# Redesigning an antibody against a bacterial CoA-binding protein

The antibody covers a largely helical surface on a CoA-binding protein from an Acidimicrobiia bacterium. Glutamates lie among nonpolar side chains there, with loops along the edges.

Target sequence: MRDLLKDKQTSVAVVGATDSPGKYGGIIYRFLKKKGYVVWAVNPNTETVDGDPAQPHLEDLPSQPDIIDFVVPADVGKVVAEEVIELGWDNVWLQPGAESPDLIDVLRETGISTIHDDCIMVQVNQIPG

Starting antibody variable domains: VH: EVQLVESGGGLVQPGGSLRLSCAASGFTFSNYAMHWVRQAPGKGLEWVGLIIVKKGITIYDPKFQDRATISADNSKNTAYLQMNSLRAEDTAVYYCARSRRRALAYWGQGTLVTVSS VL: DIQMTQSPSSLSASVGDRVTITCRASRDIYNLLNWYQQKPGKAPKVLIYYADSLEEGVPSRFSGSGSGTDYTLTISSLQPEDFATYYCLQLGGYPLTFGQGTKVEIK

This is the structural model for those sequences.
């Protein structure tokens, strides 16, 4: 999953993206967009993020994202993880504060590649260029 | 058009086994979860379980887990429900369904399983 | 398991009546609730998804509302074709669980 970040055509769905000040969902969304990735906002509570359309659910996205970045509390993340399971999608990245032992277990038991205890922005900043 | 057709129902003795099939068409079969739902005569709907076709991962209602096996054959666009150790209370119409927008939006016509001596 | 309590179990109504059916979940299901209609000898048909979103082709007299643990299906003006059994389904956690059903009969 981390190697996908070396390709700027990689698509990242940011679950919990928002324009609300000080929220990591907005910080990560704008960071990845500025770095040149294909970024999609997923949030049922907003229509736009950084001037781009936001979709309420993963299934509303144009296609399967390469990475699904969870920037929501773990209890909300469990509900979104059920959608990932139903779609048969893969590659979930749990930001710090989005993980719990049972969410990690559910994702891994259903065969979903999962990263946790790691910030996607830190990993992108370690890529030359 | 999405189409689901169940088959393999019929009369089975108590303690017997049966394999139900769900033939799918009109969509890319490996991209979806396939669900099994049953309904005893005159009774409500009961979720049995699902398979995530791409990965072969199954999730069951615990009351069926010891004696039900859900599987899929992507080359035939077909999901299966194997039921073992059948009892009279397993008499039901068995449906397969595929989700859309977190709803069971596409259903087959159902296949009747009767467990009787 | 998330238990769904659906009420009433049956009701009698006349054409033109407003009908209300409720489902209560044993814990928060985050609006992951469907409503289904089933006629005798037929497979269920989804009416409402995400608690309040109307499925394509379903008449606008059907509506869903609620949040958290309490959800409602409303038929604003009952029609002859609406005499059926209605079920809720929660998708907020595995295993998925249906309400017991509500049979709507002609008075």
């Amino acid at each position: 999953m981390r190697d996908l970040l070396k390709d700027k055509q990689t698509s990242v769905a940011v679950v919990g993206a928002t324009d609300s000040p000080g929220k990591y969902g907005g910080i990560i969304y704008r960071f990845l967009k500025k770095k040149g990735y294909v970024v999609w906002a997923v949030n049922p509570n907003t229509e736009t993020v950084d001037g781009d359309p936001a979709q309420p659910h993963l299934e509303d996205l144009p296609s399967q994202p390469d990475i699904i970045d969870f920037v929501v509390p773990a209890d909300v993340g469990k509900v979104v993880a059920e959608e990932v399971i139903e779609l048969g999608w893969d590659n979930v990245w749990l930001q710090p504060g989005a993980e719990s032992p049972d969410l990690i277990d559910v994702l891994r038991e259903t065969g979903i590649s999962t990263i946790h205890d790691d910030c996607i922005m830190v990993q992108v900043n370690q890529i030359p260029g | 058009e999405v189409q689901l057709v169940e088959s393999g129902g019929g009369l089975v003795q108590p303690g017997g086994s049966l394999r139900l099939s769900c033939a799918a068409s009109g969509f890319t079969f490996s991209n979806y979860a396939m669900h099994w739902v049953r309904q005893a005569p005159g009774k409500g709907l009961e979720w049995v379980g699902l398979i995530i076709v791409k990965k072969g991962i199954t999730i069951y209602d615990p009351k069926f887990q010891d004696r039900a096996t859900i599987s899929a054959d992507n080359s035939k666009n077909t999901a299966y429900l194997q039921m073992n150790s059948l009892r009279a209370e397993d008499t039901a119409v068995y449906y397969c369904a595929r989700s859309r927008r977190r709803a069971l939006a596409y259903w087959g016509q159902g296949t009747l399983v009767t467990v009787s001596s | 398991d998330i238990q769904m309590t659906q009420s009433p179990s049956s009701l009698s109504a006349s054409v033109g009546d407003r009908v209300t059916i409720t489902c209560r979940a044993s814990r928060d299901i985050y609006n992951l609730l469907n409503w289904y209609q089933q006629k005798p000898g037929k497979a269920p048909k989804v009416l409402i998804y995400y608690a309040d979103s109307l499925e394509e082709g379903v008449p606008s007299r059907f509506s869903g509302s609620g949040s958290g643990t309490d959800y409602t299906l409303t038929i604003s003006s009952l029609q002859p074709e609406d005499f059926a059994t209605y079920y809720c389904l929660q998708l907020g956690g595995y295993p998925l669980t249906f309400g017991q059903g509500t049979k709507v009969e002609i008075k």

All structures and binding outcomes here are computed, and none has been checked by measurement. Numbering is sequential along each chain, rather than by an antibody convention. Antibody residues are labelled heavy-chain or light-chain, and other numbered residues belong to the target. Each round alters the best design so far, called the template.

## Round 1

The changes are heavy-chain Ala33Phe and Lys55Tyr. The alanine rests against Glu86, while the lysine forms a salt bridge with Asp90 and hydrogen-bonds to the Gly111 backbone.

If you make these changes, predicted binding falls sharply, so the template stays. No reliable pose emerges. A ring may crowd Glu86, and tyrosine cannot replace the lysine's charge.

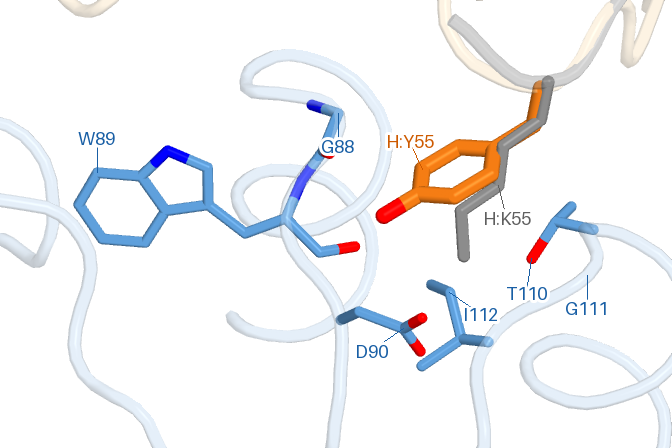
Heavy-chain Lys55Tyr is laid onto the template's pose near Asp90 and Gly111, with the old side chain gray, the new one orange and target residues blue. Only one of the repeated predictions is pictured each time, with dashes for its possible hydrogen bonds; the text goes by what most predictions agree on, which may be fewer bonds.

## Round 2

Heavy-chain Tyr32His alters a residue that grazes Glu86, and heavy-chain Ile52Val shortens one lying against Ile85.

Under these changes, predicted binding is much better, and the variant becomes the template. Both positions keep their contacts, while heavy-chain Lys55 moves its hydrogen bond from the Gly111 backbone to that of Trp89. Smaller residues may let the loops settle differently, but the contacts hardly explain so large a gain.

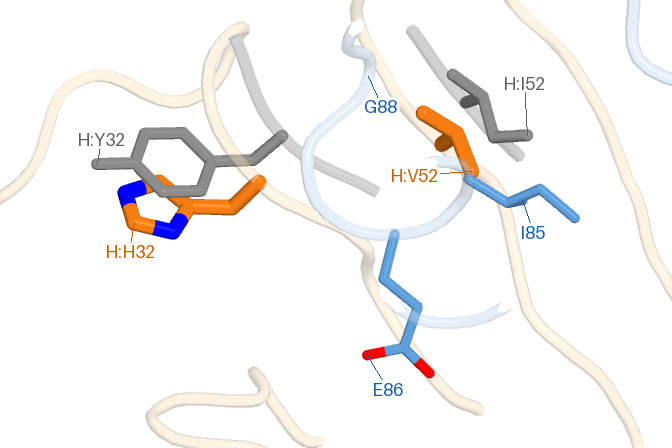
Heavy-chain Ile52Val and Tyr32His are shown with Ile85 and Glu86.

## Round 3

Heavy-chain Arg102Asn accompanies light-chain Tyr30Lys. The arginine lies against Glu82 and Glu83 and forms salt bridges with Glu82 and Glu86. The tyrosine hydrogen-bonds to Asp75 and covers Val79.

Grafting these onto the template greatly loosens its predicted grip, and both are dropped. The variant cannot be placed with confidence. Asparagine probably lacks the reach and charge these glutamates favor, and lysine offers Val79 no ring.

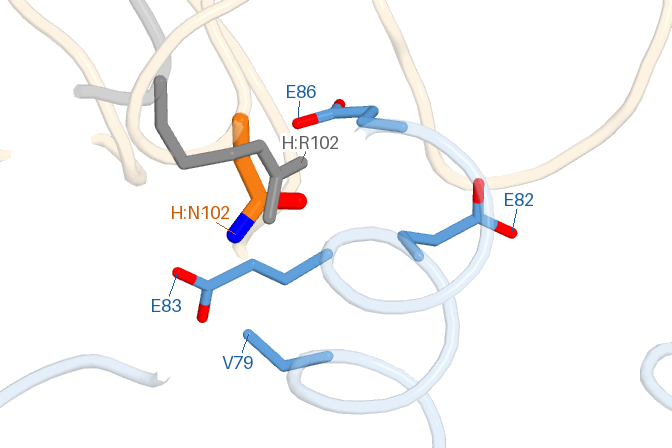
Heavy-chain Arg102Asn is shown with Glu82, Glu83 and Glu86.

## Round 4

Heavy-chain Ser99Gly replaces a serine that hydrogen-bonds to Glu86, and heavy-chain Arg102Tyr replaces the arginine among the glutamates.

With this pair, computed binding drops steeply, and the template stands. The pose is uncertain, but losing both a hydroxyl and a positive charge plausibly leaves Glu86 short of partners.

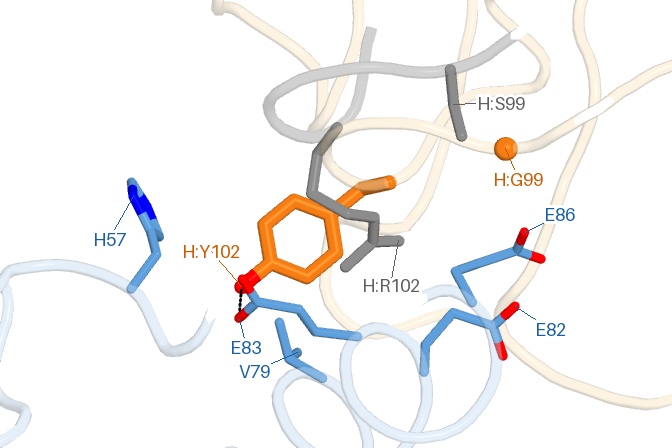
Heavy-chain Arg102Tyr and Ser99Gly are shown with Glu82, Glu83 and Glu86.

## Round 5

Light-chain Tyr50Asp and Tyr94His replace rings resting on His57 and Glu82, respectively.

Under these changes, expected binding is far worse, so neither is kept. No dependable arrangement is found. Both replacements offer less packing surface, and aspartate brings negative charge toward an acidic target.

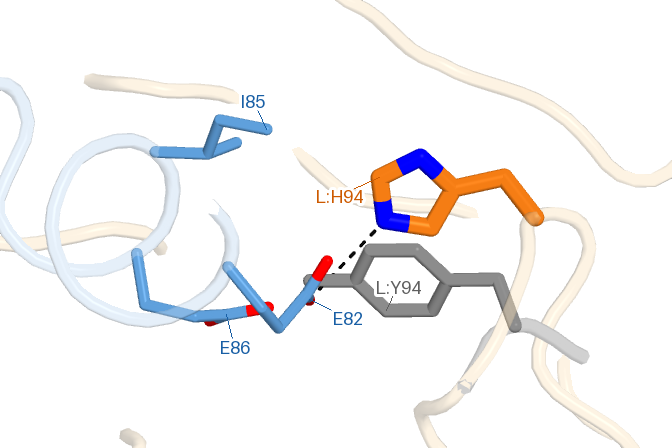
Light-chain Tyr94His is shown with Glu82, Ile85 and Glu86.

## Round 6

Heavy-chain Ala33Tyr enlarges the residue against Glu86, and light-chain Gly93Lys adds a side chain where glycine brushes Glu82.

Adding these to the template greatly weakens its modelled hold, and both are discarded. The pose is unresolved. As in round 1, a ring at heavy-chain position 33 may not fit, although neither round tests it alone.

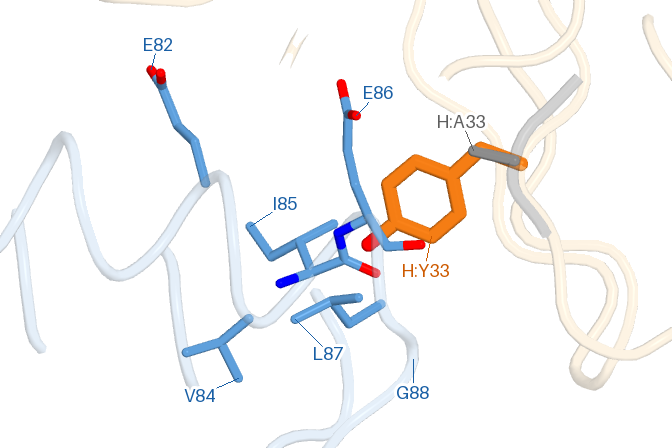
Heavy-chain Ala33Tyr is laid onto the template's pose near Ile85 and Glu86.

## Round 7

Heavy-chain Val52Ile restores the original residue against Ile85, while heavy-chain Ser99Gly again removes the hydroxyl bonded to Glu86.

If you make both, predicted binding goes down a long way, and the template remains. There is no trustworthy pose. The glycine is shared with round 4, which casts suspicion on it, but undoing part of round 2 may also cost.

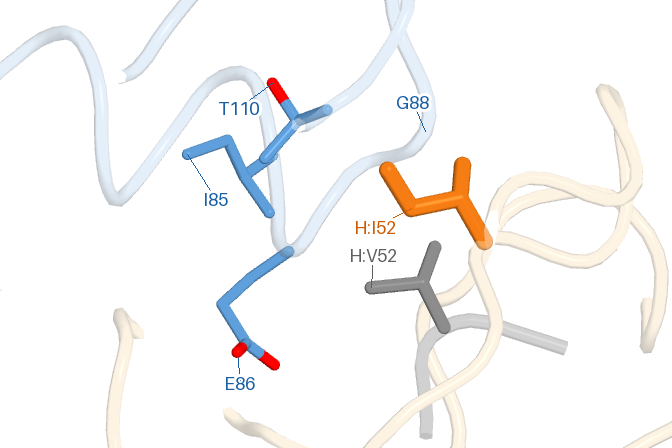
Heavy-chain Val52Ile is shown with Ile85 and Thr110.

## Round 8

Heavy-chain Ile57Leu reshapes the side chain against Thr110, and light-chain Tyr94Phe removes the hydroxyl from the ring on Glu82.

Under these changes, computed binding is better, giving a new template. Leucine still meets Thr110, phenylalanine still covers Glu82, and the backbones of light-chain Gly93 and Phe94 now hydrogen-bond to Glu82. Those bonds may outweigh the salt bridges lost from heavy-chain Lys55 to Asp90 and heavy-chain Arg102 to Glu82.

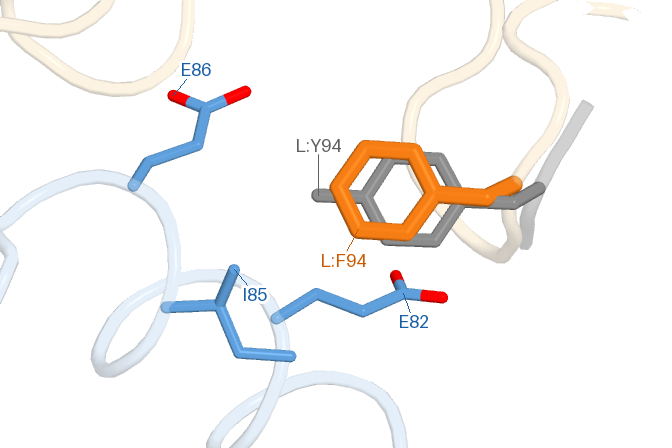
Light-chain Tyr94Phe is shown with Glu82, Ile85 and Glu86.

## Round 9

Heavy-chain Leu57Ser shrinks the residue on Thr110. Light-chain Glu55Ala alters one with no steady target contact.

Grafting these onto the template loosens its predicted grip, so they are set aside. Serine still touches Thr110, probably with less nonpolar surface, and the alanine makes no lasting contact. Heavy-chain Lys55 regains Asp90 but loses its bond to Trp89.

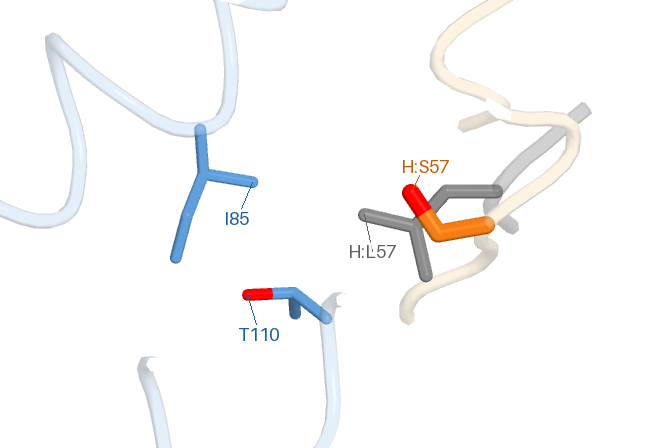
Heavy-chain Leu57Ser is shown with Ile85 and Thr110.

## Round 10

The changes are heavy-chain Lys54Arg and Lys55Ser. The first lysine skims Gln64, Leu87 and Gly88, while the second lies on Gly88 and hydrogen-bonds to the Trp89 backbone.

Make these, and expected binding falls heavily, leaving the template in place. No convincing pose results. Serine may be too short to reach the target loop, though the bulkier arginine could also interfere.

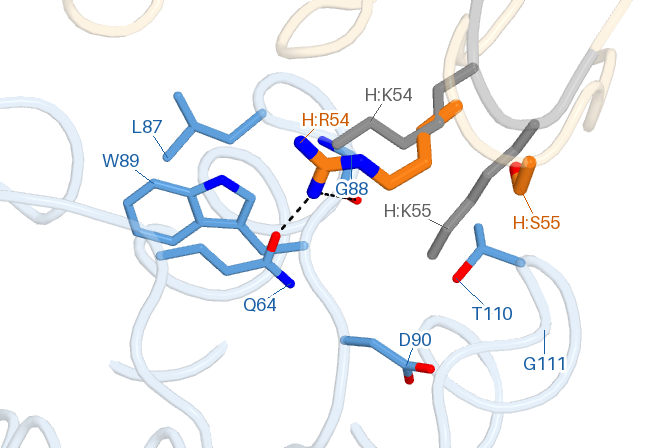
Heavy-chain Lys55Ser and Lys54Arg are shown with Gln64, Gly88 and Trp89.

## Round 11

Heavy-chain Ser99Glu and Arg102Lys alter two partners of Glu86, held by a hydrogen bond and a salt bridge, respectively. The arginine also touches Glu83.

Under this pair, predicted binding is much worse, and the template is retained. Lysine forms salt bridges with Glu82 and Glu86, but the new glutamate sits close to Glu86, making repulsion the likely problem. Contacts with Ile85, Asp75 and Val76 are also lost elsewhere.

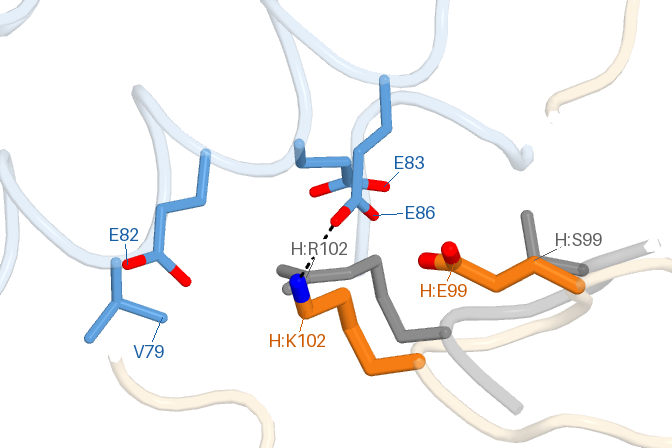
Heavy-chain Arg102Lys and Ser99Glu are shown with Glu82 and Glu86.

## Round 12

Heavy-chain Leu57Ile returns the original side chain to Thr110, and heavy-chain Arg100Tyr replaces a residue at the fringe of Glu59.

Introducing these weakens the template's computed grip, and neither carries forward. Both positions keep their contacts, while heavy-chain Arg101 settles against Glu59 and light-chain Tyr30 leaves Val76. Leucine's shape or arginine's charge may be preferable, but the contacts do not settle which.

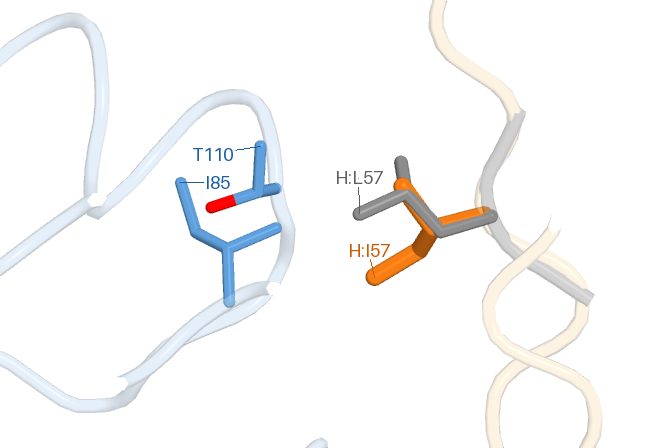
Heavy-chain Leu57Ile is shown with Ile85 and Thr110.

## Round 13

Light-chain Leu32Val shortens a residue on Val79, and light-chain Leu91Lys replaces one that only brushes Glu82.

If you make these changes, predicted binding goes up, and this becomes the template. Valine keeps the Val79 contact, and lysine forms salt bridges with Glu82 and Glu86. Heavy-chain Arg102 shifts from Glu86 to pair with Glu82 and Glu83 and rest on His57. Fuller pairing of the acidic cluster probably outweighs lost hydrogen bonds to Asp75 and Glu82, though the lysine is not tested alone.

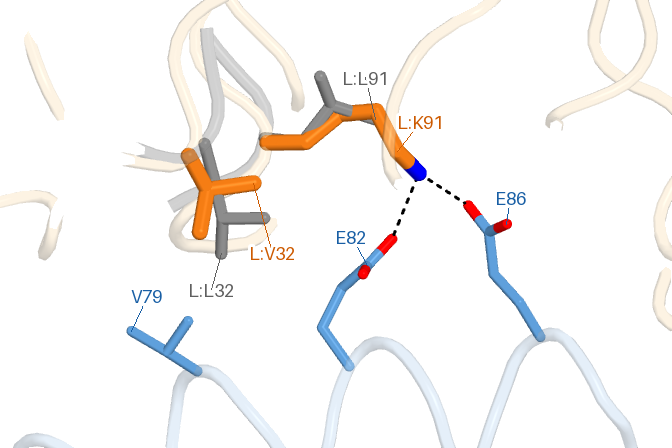
Light-chain Leu91Lys and Leu32Val are shown with Val79, Glu82 and Glu86.

## Round 14

Heavy-chain Ser99Met replaces the hydrogen-bond donor to Glu86. Heavy-chain Arg102Phe replaces the arginine that pairs with Glu82 and Glu83, touches His57 and bonds to the Val79 backbone.

Under these changes, modelled binding is far worse, so the template holds. Methionine lies against Glu86, and phenylalanine against His57, Val79 and Glu83. Nonpolar packing seems a poor substitute for polar bonds to these carboxylates.

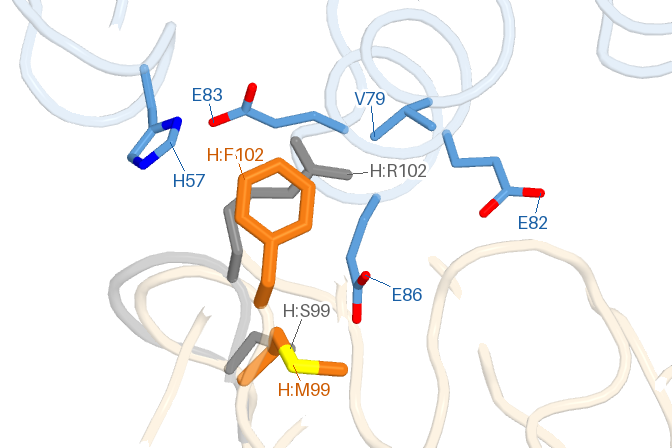
Heavy-chain Arg102Phe and Ser99Met are shown with His57, Glu82, Glu83 and Glu86.

## Round 15

Light-chain Val32Ile enlarges the residue on Val79, and light-chain Phe94Val replaces the ring spanning Glu82 and Ile85.

Grafting these onto the template severely loosens its predicted grip, and both are rejected. Isoleucine keeps Val79, but the new valine scarcely reaches Glu82, which loses its salt bridges to heavy-chain Arg102 and light-chain Lys91. The ring may help hold that glutamate in position.

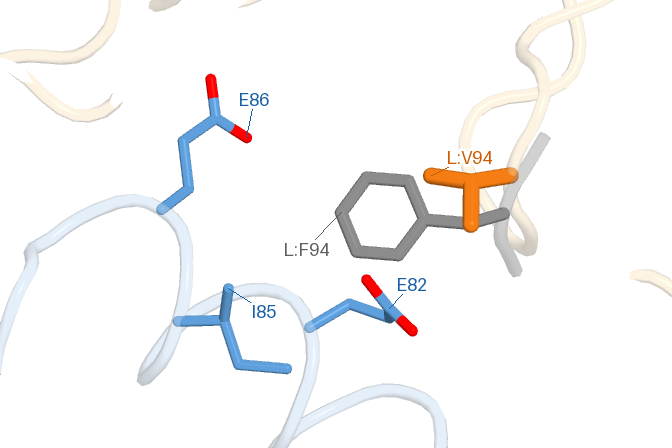
Light-chain Phe94Val is shown with Glu82 and Ile85.

## Round 16

Heavy-chain Arg100Asn alters the residue grazing Glu59, and light-chain Tyr30Trp enlarges the ring over Asp75, Val76 and Val79.

With these changes, expected binding drops sharply, and the template is unchanged. Asparagine still only grazes Glu59, tryptophan misses Val76, and heavy-chain Arg102 loses His57 and its salt bridge to Glu83. The larger ring may displace the interface, or the lost positive charge may matter.

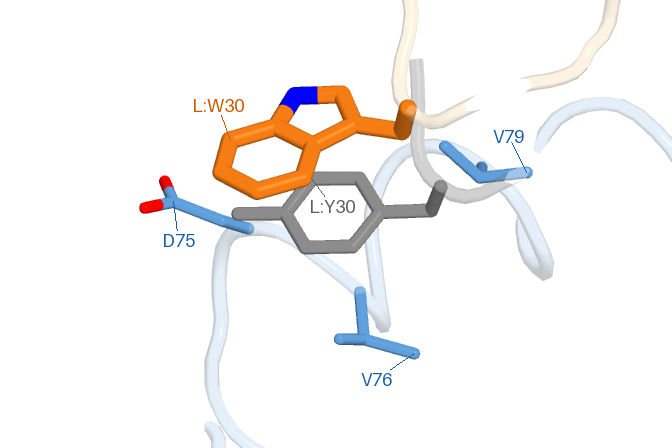
Light-chain Tyr30Trp is shown with Asp75, Val76 and Val79.

## What the target wants

The best design comes from round 13. It carries heavy-chain Tyr32His, Ile52Val and Ile57Leu with light-chain Leu32Val, Leu91Lys and Tyr94Phe, and is predicted to bind far better than the start, with a confidently modelled interface.

Final sequence: VH: EVQLVESGGGLVQPGGSLRLSCAASGFTFSNHAMHWVRQAPGKGLEWVGLIVVKKGLTIYDPKFQDRATISADNSKNTAYLQMNSLRAEDTAVYYCARSRRRALAYWGQGTLVTVSS VL: DIQMTQSPSSLSASVGDRVTITCRASRDIYNVLNWYQQKPGKAPKVLIYYADSLEEGVPSRFSGSGSGTDYTLTISSLQPEDFATYYCLQKGGFPLTFGQGTKVEIK

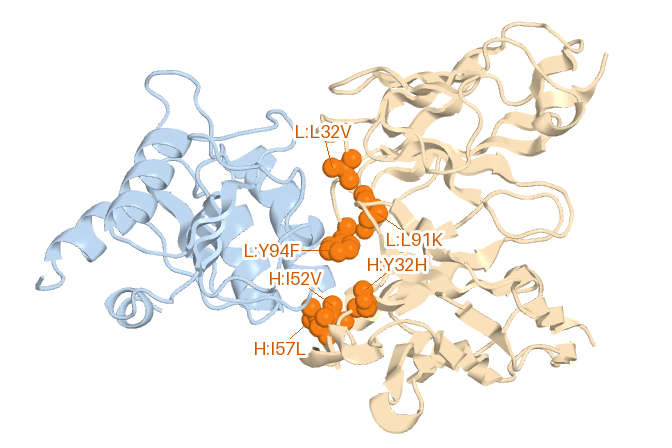
The final complex shows the target in pale blue, the antibody in pale orange and side chains that differ from the start as orange spheres.

The predictions favor positive and hydrogen-bonding partners for Glu82, Glu83 and Glu86, supplied by heavy-chain Arg102, Ser99 and His35 and light-chain Lys91. Around this center, they favor rings at light-chain Tyr30 over Val79, Tyr50 over Pro44 and His57, and Phe94 over Glu82 and Ile85. Modest aliphatic side chains suit the remaining patches: heavy-chain Val52 on Ile85, heavy-chain Leu57 on Thr110 and light-chain Val32 on Val79. At the edges, heavy-chain Lys55 reaches the Trp89 backbone, and the heavy-chain Arg101 backbone bonds to Glu59.

Because the changes come in pairs, these individual preferences remain inferences. The predictions argue against negative charge beside Glu86, rings at heavy-chain position 33, replacing the light-chain rings with small or charged residues, and removing the polar and positive side chains that meet the glutamates.